# Side-chain replacements in a minibinder for an arrestin-like protein

The target was an arrestin-like N-terminal domain-containing protein from bdelloid rotifers (Bdelloidea), and its sequence may represent a single domain. The site comprised a β-sheet edge and neighbouring strands and loops, which an 83-residue binder met with a strand, a loop and two helices.

Target sequence: MGNNTSNTIAINLDRTNDFYFSGEYVSGSVNLNIMEGKLEANEINLTLIGEIGYTTTQTISSGKGRTSTQTKYHHIPFYSAKAIFARPDLGQKELVYNQGHYSWPFQILLTEHLPPTLNQPQSYPHVRYYLQVMIEKT

Starting binder: QGPGPSELDQKTIRFGSRSGRSKKRLEIYRKLFDELIDLLKKFAKAKDDDDEDEEEKEEAAENLVKSAQALFRAVAEFLDDDQ

This is the structural model for those sequences.
């Protein structure tokens, strides 16, 4: 539904499973498809993020003598490795991508001494790793 | 005026320990992780109960988080030392 229904961006890994050991490379490609119009951006990047997730609870009075429990979700990044795919050249204000398909390969070395994944990413508490592609629009 | 991300995708991946030899090291890792979580939860509760200077509390919380991150990373380095 959004205003850019003609744009898609996706991260594709080179391997079929999503499991890695420390010291390996996480590799793949980021694929951008612009179906109509153009995309104006300040930067396109990919970041590998490691984070701790945990929850706290809070009791909330809902009125009429009722109470409820609200879960608060917390995320603390402890690792970040960034790859910049594109920035404007000197003399340009911004990146401009016309209609078409664009692909950037990536290869991020997993440094040693990273804590292993703990628990499922949707379970709390956890240690989670993920890739995040961002297009920073103007 | 601040630019922000307007297109985003995420892909979760999983890291395993490169040392497959030590179930004991993994148990220590989990224990230390649970203790770190306990500390973080206690701090979050204390922050909610106090309405003093918000700026000083926010700065202290950020420092606690940074210290916990540094400690967690150092512990992971110790556990990943394959001896």
């Amino acid at each position: 539904m959004g205003n850019n229904t003609s744009n898609t961006i996706a991260i594709n890994l080179d391997r079929t499973n999503d499991f890695y050991f420390s010291g390996e490379y996480v590799s793949g490609s980021v694929n951008l498809n612009i179906m109509e119009g153009k995309l104006e951006a300040n930067e396109i990047n990919l970041t590998l993020i490691g984070e701790i997730g945990y929850t706290t609870t809070q009791t909330i009075s809902s009125g009429k003598g009722r109470t409820s429990t609200q879960t608060k979700y917390h995320h603390i990044p402890f690792y970040s490795a960034k790859a910049i795919f594109a920035r404007p050249d000197l003399g340009q204000k911004e990146l401009v991508y016309n209609q078409g398909h664009y692909s950037w390969p990536f290869q991020i070395l997993l440094t040693e001494h990273l804590p292993p994944t703990l628990n499922q990413p949707q379970s709390y508490p956890h240690v989670r790793y993920y890739l995040q592609v961002m297009i920073e629009k103007t | 005026q601040g630019p922000g991300p307007s297109e985003l995708d995420q892909k979760t991946i999983r890291f395993g320990s490169r040392s497959g030899r030590s179930k004991k090291r993994l148990e220590i890792y989990r224990k230390l992780f649970d203790e770190l979580i306990d500390l973080l939860k206690k701090f979050a509760k204390a922050k909610d109960d106090d309405d003093e200077d918000e700026e000083e509390k926010e700065e202290a919380a950020e420092n606690l988080v940074k210290s916990a991150q540094a400690l967690f990373r150092a512990v992971a380095e110790f556990l990943d030392d394959d001896q």

All structures and binding effects described here were computed, not measured experimentally. Each variant was made from, and compared with, the best design so far, called the baseline. Residues belong to the binder unless marked as the target's.

1. The first variant combined Arg14Pro and Ile37Gln. Loop residue Arg14 had formed backbone hydrogen bonds with target Asp18 and Tyr20, while Ile37, in the first helix, lay against target Tyr54 and Pro125. The predicted effect was strongly negative, and no reliable binding arrangement emerged. Proline lacks a backbone NH and may have broken the pairing, while glutamine brought polarity to a hydrophobic contact.

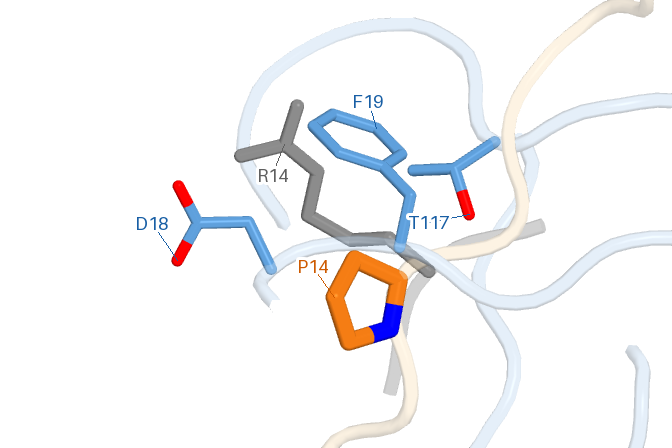
Arg14Pro, with the old side chain gray, the new one orange, and target Asp18, Phe19 and Thr117 blue. These views use one predicted model apiece and draw its polar contacts as dashes; the discussion ignores those that don't recur across predictions.

2. Gly2Tyr, Asp9Gly, Phe15Val and Phe72Leu came together. Gly2 had no stable partner, Asp9 touched target Ile9, Phe15 sat among target Tyr20, Leu110, Leu114 and Tyr129, and Phe72 met target Ile52, Phe78, Pro115 and Val127. Predicted binding was improved, and all four replacements entered the baseline. Val15 contacted target Ser22, Leu110 and Tyr129, Leu72 lost only target Val127, and Arg14 gained a salt bridge to target Asp18. Smaller side chains may have eased the fit, although none was tested alone.

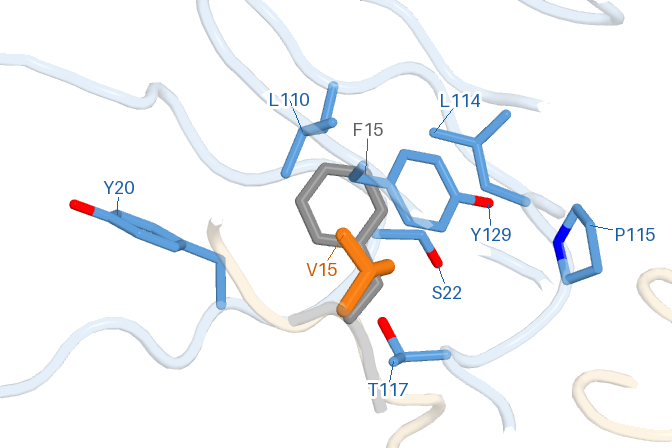
Phe15Val among target Tyr20, Ser22, Leu110, Leu114 and Tyr129.

3. This variant carried Glu7Leu, Tyr29Phe, Arg30Leu and Glu77Val. Tyr29 had hydrogen-bonded to the backbone of target Pro116 and, with Arg30, covered target Leu118. Glu77 touched target His113, and Glu7 had no lasting contact. Predicted binding was greatly reduced. The binder shifted, Leu7 reached target Gln132 and Met134, and the three replaced helix residues disengaged. Loss of the tyrosine hydroxyl may have helped release the first helix.

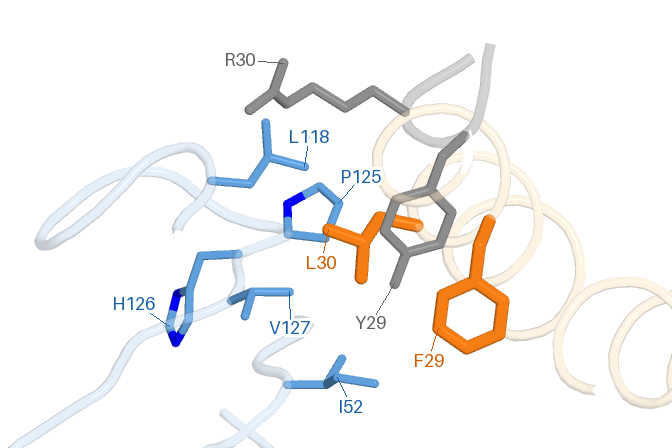
Tyr29Phe and Arg30Leu near target Ile52, Leu118 and Val127, with the old binder superimposed on the new pose.

4. Lys11Ile was paired with Lys41Tyr. In the strand, Lys11 had rested on target Ile11 and Leu13, while helical Lys41 touched target Thr56. Predicted binding was essentially unchanged, and the baseline stayed. Binder Ile11 added packing against target Leu131, and Tyr41 hydrogen-bonded to target Thr57. Lysine's aliphatic stem may already have supplied most of the useful packing.

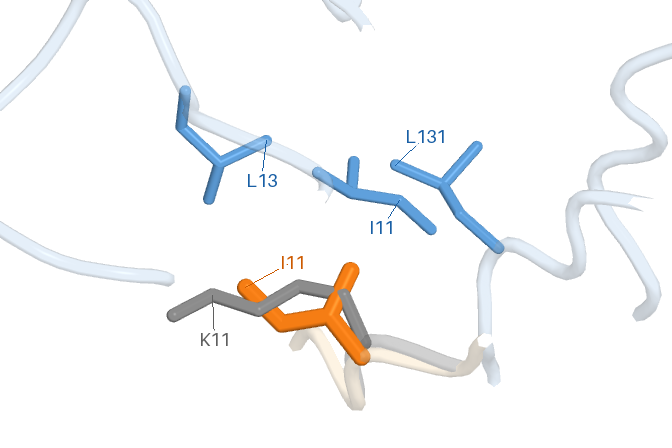
Lys11Ile beside target Ile11, Leu13 and Leu131.

5. The replacements were Glu7Gly, Phe33Tyr, Lys41Ile and Val65His. Phe33 had nestled among target Ile52, Leu118, Pro125, His126 and Val127. Lys41 and Val65 touched target Thr56 and Ile76, respectively, and Glu7 was free. The variant was expected to be a much weaker binder. Tyr33 retained only target Leu118, Ile41 made glancing contacts, and His65 still met target Ile76. The largely nonpolar pocket around position 33 probably accommodated a hydroxyl poorly.

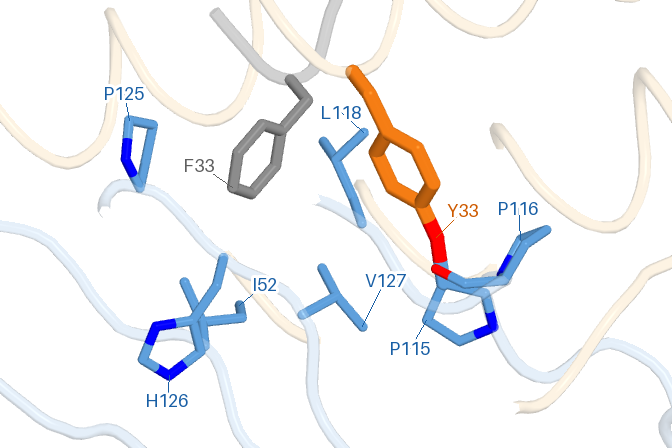
Phe33Tyr with target Ile52, Leu118, Pro125, His126 and Val127.

6. Gly4Ala accompanied Leu72Lys. Gly4 had no regular partner, whereas Leu72, in the second helix, lay against target Ile52, Phe78 and Pro115. The pair was predicted to weaken binding severely. Neither new residue held a contact, the binder moved, and Arg30 and Phe33 left target Leu118. The likely cause was the cost of burying a charge in a hydrophobic patch.

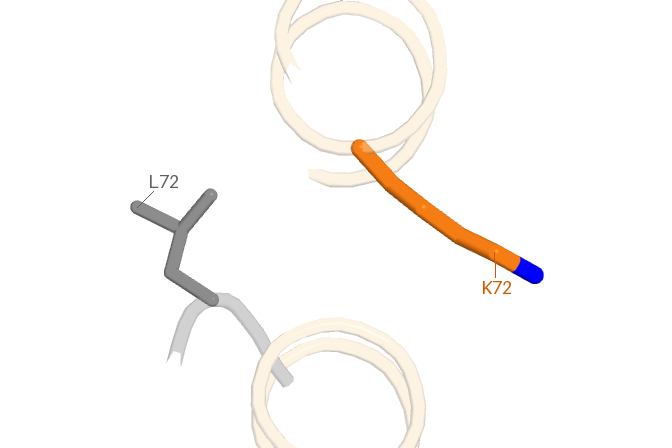
Leu72Lys, with the old binder superimposed on the new pose and no target residue near enough to draw.

7. This variant combined Val15Leu, Lys41Ser, Ala68Gln and Ala76Val. Val15 had touched target Ser22, Leu110 and Tyr129, Lys41 met target Thr56, Ala76 faced target residues 113–115, and Ala68 was unengaged. The predicted effect was negative. Leu15 reached target Tyr20 and Leu114, and Gln68 reached target Ile76, but Ser41 made little contact and Gly16 lost its backbone bond to target Ser22. Added bulk may have disturbed the fit, though the contacts gave no clear explanation.

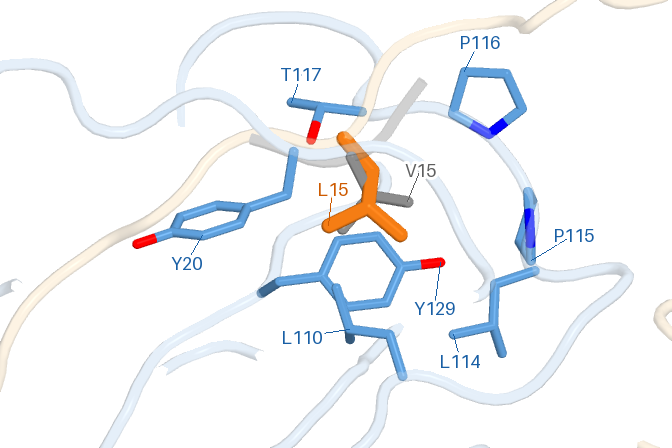
Val15Leu among target Tyr20, Leu110, Leu114 and Tyr129.

8. Val15Gly, Tyr29Ser, Leu72Phe and Asp80Leu were introduced together. Val15 had packed against target Leu110 and Tyr129, Tyr29 and Leu72 shared target Pro115, and Asp80 hydrogen-bonded to target His113. Predicted binding was sharply reduced. Gly15 kept only backbone bonds, Ser29 lost contact, and Leu80 made no hydrogen bonds, while Phe72 retained leucine's partners. Removing the packing at positions 15 and 29 probably left gaps in the interface.

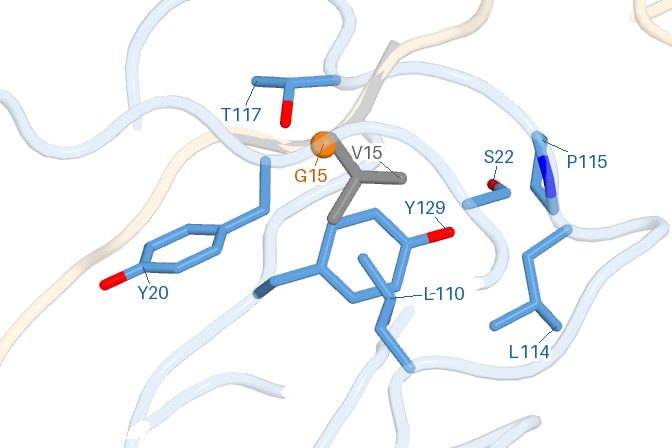
Val15Gly with target Ser22, Leu110, Thr117 and Tyr129.

9. Gly4Phe was combined with Phe33Leu. Gly4 had been free, and Phe33 filled the pocket between target Ile52, Leu118 and residues 125–127. A weaker binder was expected. Phe4 found target Ile135, but Leu33 reached only target Leu118 and Val127. Together with variant 5, this suggested that the pocket preferred a full aromatic ring without a polar tip.

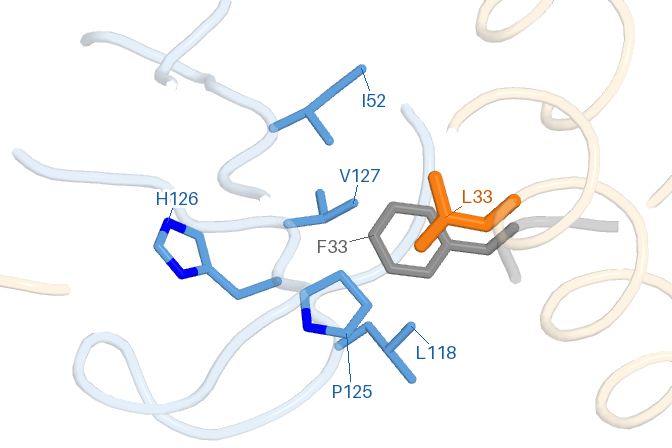
Phe33Leu beside target Ile52, Leu118, Pro125, His126 and Val127.

10. Tyr29Gln and Ala76Ser altered both helices. Tyr29 had covered target Pro115, Pro116 and Leu118, and Ala76 touched target His113, Leu114 and Pro115. The replacements were predicted to weaken binding. Gln29 merely brushed target Pro116, as Ser76 did target His113. This proline-rich target loop seemed to suit a ring and a methyl group better than polar substitutes.

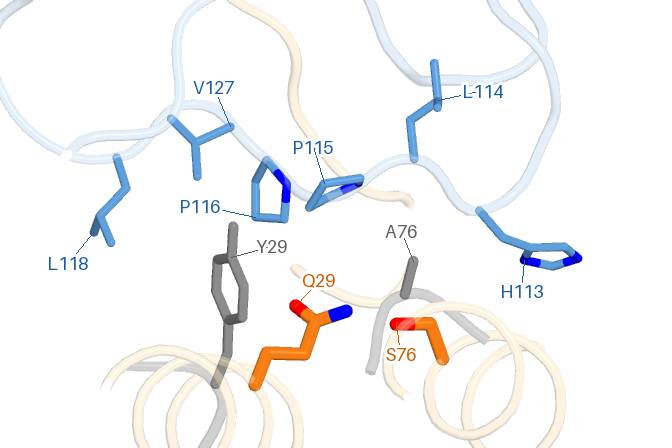
Tyr29Gln and Ala76Ser along target His113, Leu114, Pro115, Pro116 and Leu118.

11. The replacements were Gly9Asp and Val15His. Gly9 had paired with the backbone of target Val133, and Val15 contacted target Ser22, Leu110 and Tyr129. The predicted effect was about neutral, and neither was kept. Asp9 regained target Ile9, while His15 hydrogen-bonded to target Ser22 and the backbones of target Tyr20 and Leu114. These bonds may have just repaid the cost of burying a polar ring.

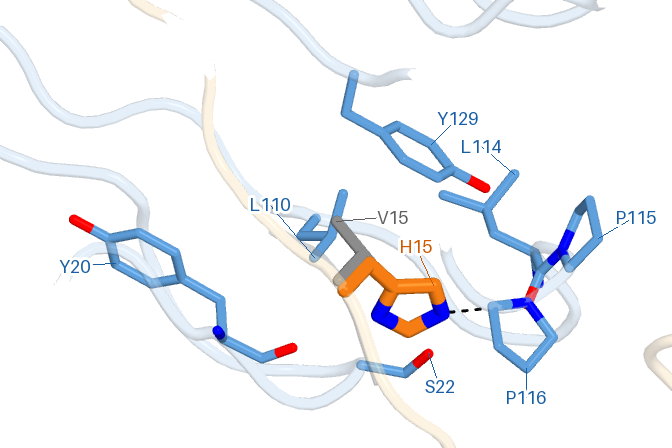
Val15His among target Tyr20, Ser22, Leu110, Leu114 and Tyr129.

12. Arg14Leu and Val15Ile changed adjacent loop residues. Arg14 had formed a salt bridge with target Asp18 and touched target Phe19 and Thr117, while Val15 met target Ser22, Leu110 and Tyr129. The pair was predicted to strengthen binding and joined the baseline. Leu14 preserved the packing and backbone bonds, Lys11 took over the salt bridge, and Ile15 exchanged target Ser22 for target Tyr20 and Pro116. Isoleucine may have filled the pocket better while retaining valine's β-branched shape, but either replacement could have contributed.

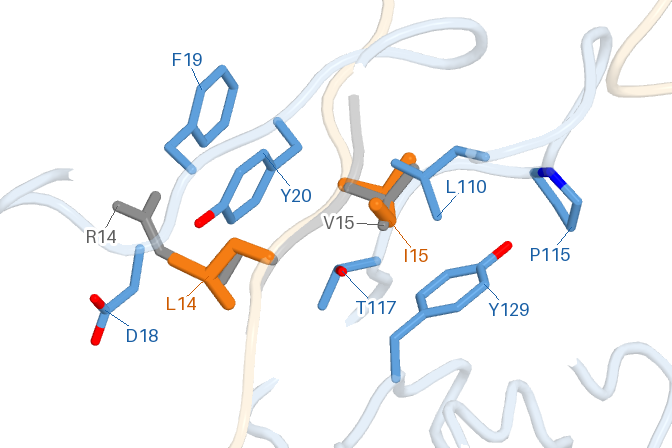
Arg14Leu and Val15Ile with target Asp18, Phe19, Tyr20, Leu110 and Tyr129.

13. This variant carried Leu8Ala, Ile15Val, Leu40Phe and Leu72Ile. Leu8 had grazed the target, Ile15 occupied the pocket beside target Tyr20, Leu40 touched target Tyr54 and Ile76, and Leu72 met target Ile52, Phe78 and Pro115. The predicted effect was strongly negative. Phe40 gained target Ile52, but Val15 lost target Tyr20 and Pro116, and Ile72 kept only target Pro115. Branching near the backbone probably limited reach at position 72, compounding the loss at 15.

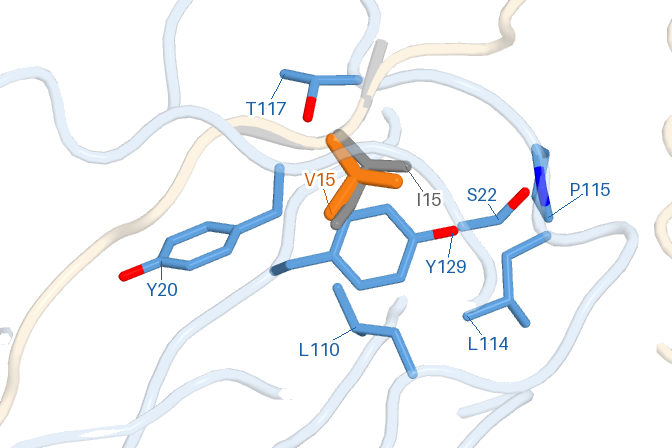
Ile15Val beside target Tyr20, Leu110, Thr117 and Tyr129.

14. Glu7His was paired with Arg18Lys. Glu7 had skimmed target Val133 and Met134, while Arg18 lay on target Phe21 and bonded to the backbone of target Ser22. Predicted binding was about the same, so the baseline remained. His7 stayed peripheral, and Lys18 kept the packing but traded the hydrogen bond for a salt bridge to target Glu112. The two polar interactions were perhaps of similar value.

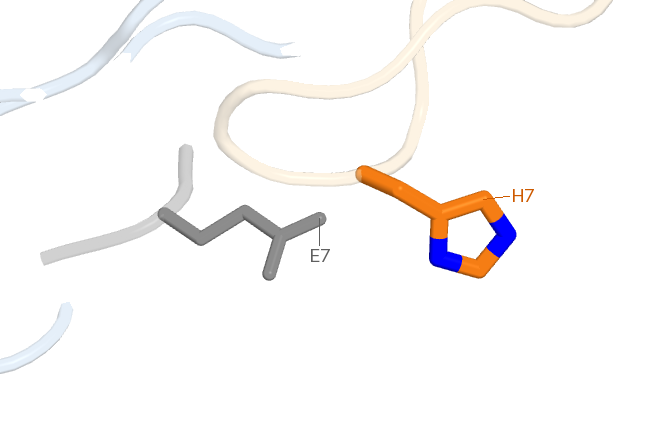
Glu7His, with the old binder overlaid on the new pose and no target residue within drawing distance.

15. Glu7Asn, Leu40Arg, Ala68Val and Arg73Tyr came together. Leu40 had rested on target Tyr54 and Ile76, Arg73 touched target His113, and Glu7 and Ala68 made marginal contacts. A far weaker binder was expected. The binder shifted, Asn7, Arg40 and Val68 held no contacts, and Tyr73 only grazed target Phe78. As in variant 6, a charge facing a hydrophobic surface was a plausible cause.

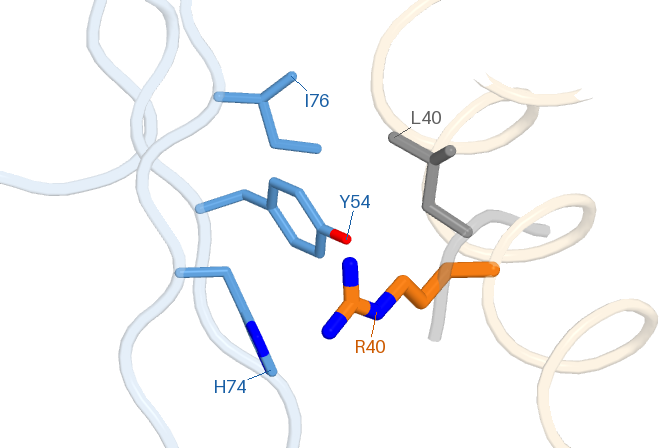
Leu40Arg near target Tyr54, His74 and Ile76, with the old binder overlaid on the new pose.

16. Gln69Ala and Arg73Met altered the second helix. Gln69 had hydrogen-bonded to the backbone of target Pro77 and touched target Phe78, while Arg73 met target His113. Predicted binding was reduced. Both new residues contacted target Phe78, and Met73 also reached target Pro115, but the hydrogen bond was gone. The added nonpolar packing apparently did not make up for the lost interactions.

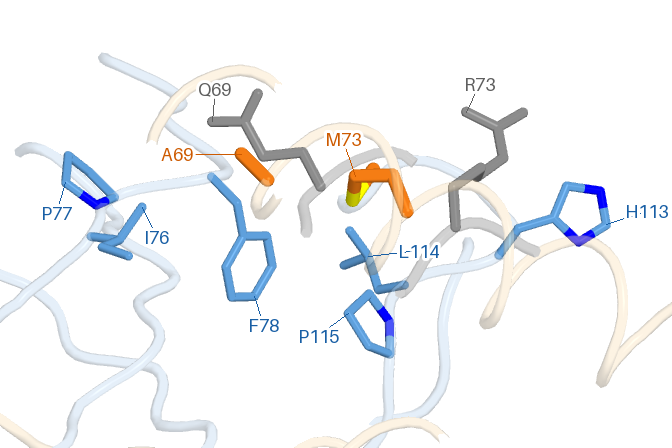
Gln69Ala and Arg73Met with target Pro77, Phe78, His113 and Pro115.

17. The replacements were Lys11Phe, Thr12Ser, Ala76Trp and Asp80His. Lys11 had formed a salt bridge with target Asp18, Thr12 touched target Pro121, and Ala76 and Asp80 engaged the target loop at His113. The predicted effect was negative. Phe11 and Ser12 preserved the strand's packing, but the salt bridge vanished and Trp76 and His80 lost contact. Tryptophan was probably too large for alanine's place.

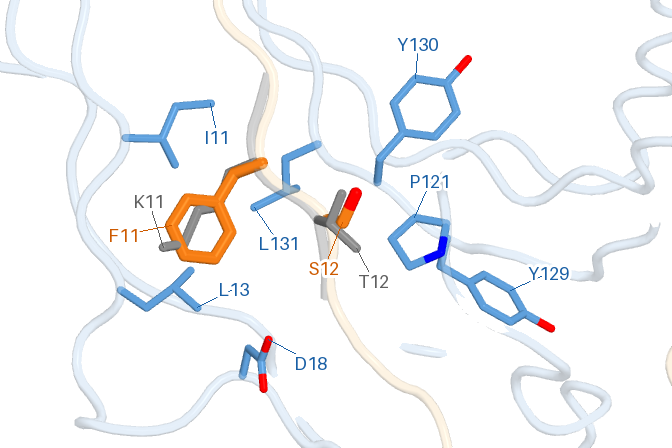
Lys11Phe and Thr12Ser beside target Ile11, Leu13, Asp18 and Pro121.

The best design was variant 12, which carried Gly2Tyr, Asp9Gly, Arg14Leu, Phe15Ile and Phe72Leu relative to the start. It was expected to be a much stronger binder than the starting design, and its interface was modelled with confidence.

Final binder: QYPGPSELGQKTILIGSRSGRSKKRLEIYRKLFDELIDLLKKFAKAKDDDDEDEEEKEEAAENLVKSAQALLRAVAEFLDDDQ

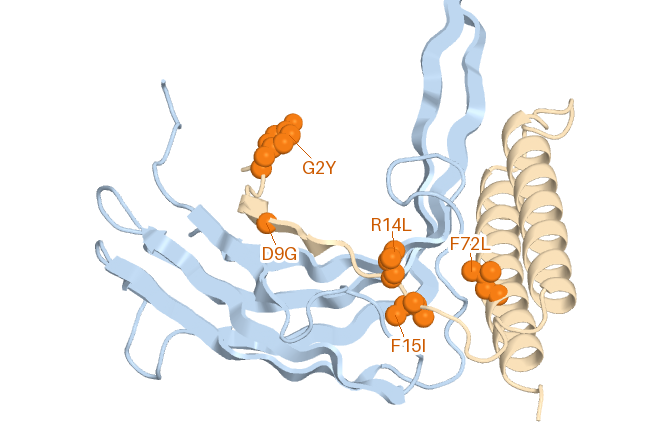
The final complex, with the target pale blue, the binder pale orange, and side chains that differ from the start as orange spheres.

Overall, the predictions favored a binder whose residues 9–16 hydrogen-bonded to the target backbone, with Ile13 against target Tyr20, Leu48 and Tyr129. In this segment, the preferred combination was leucine at 14, isoleucine at 15 and lysine at 11 beside target Asp18. On the helices, they favored tyrosine at 29 for both packing and hydrogen bonding, phenylalanine in the pocket at 33, leucines on the hydrophobic surface at 40 and 72, and a small alanine at 76. Gln69 and Asp80 supplied flanking hydrogen bonds.

Because replacements always came in groups, these preferences remained inferences. The predictions argued against proline at 14, glycine at 15, loss of the ring at 29 or 33, a hydroxyl at 33, positive charge at 40 or 72, and bulk at 76. Extra contacts at the periphery did not rescue predicted binding once the central packing was lost.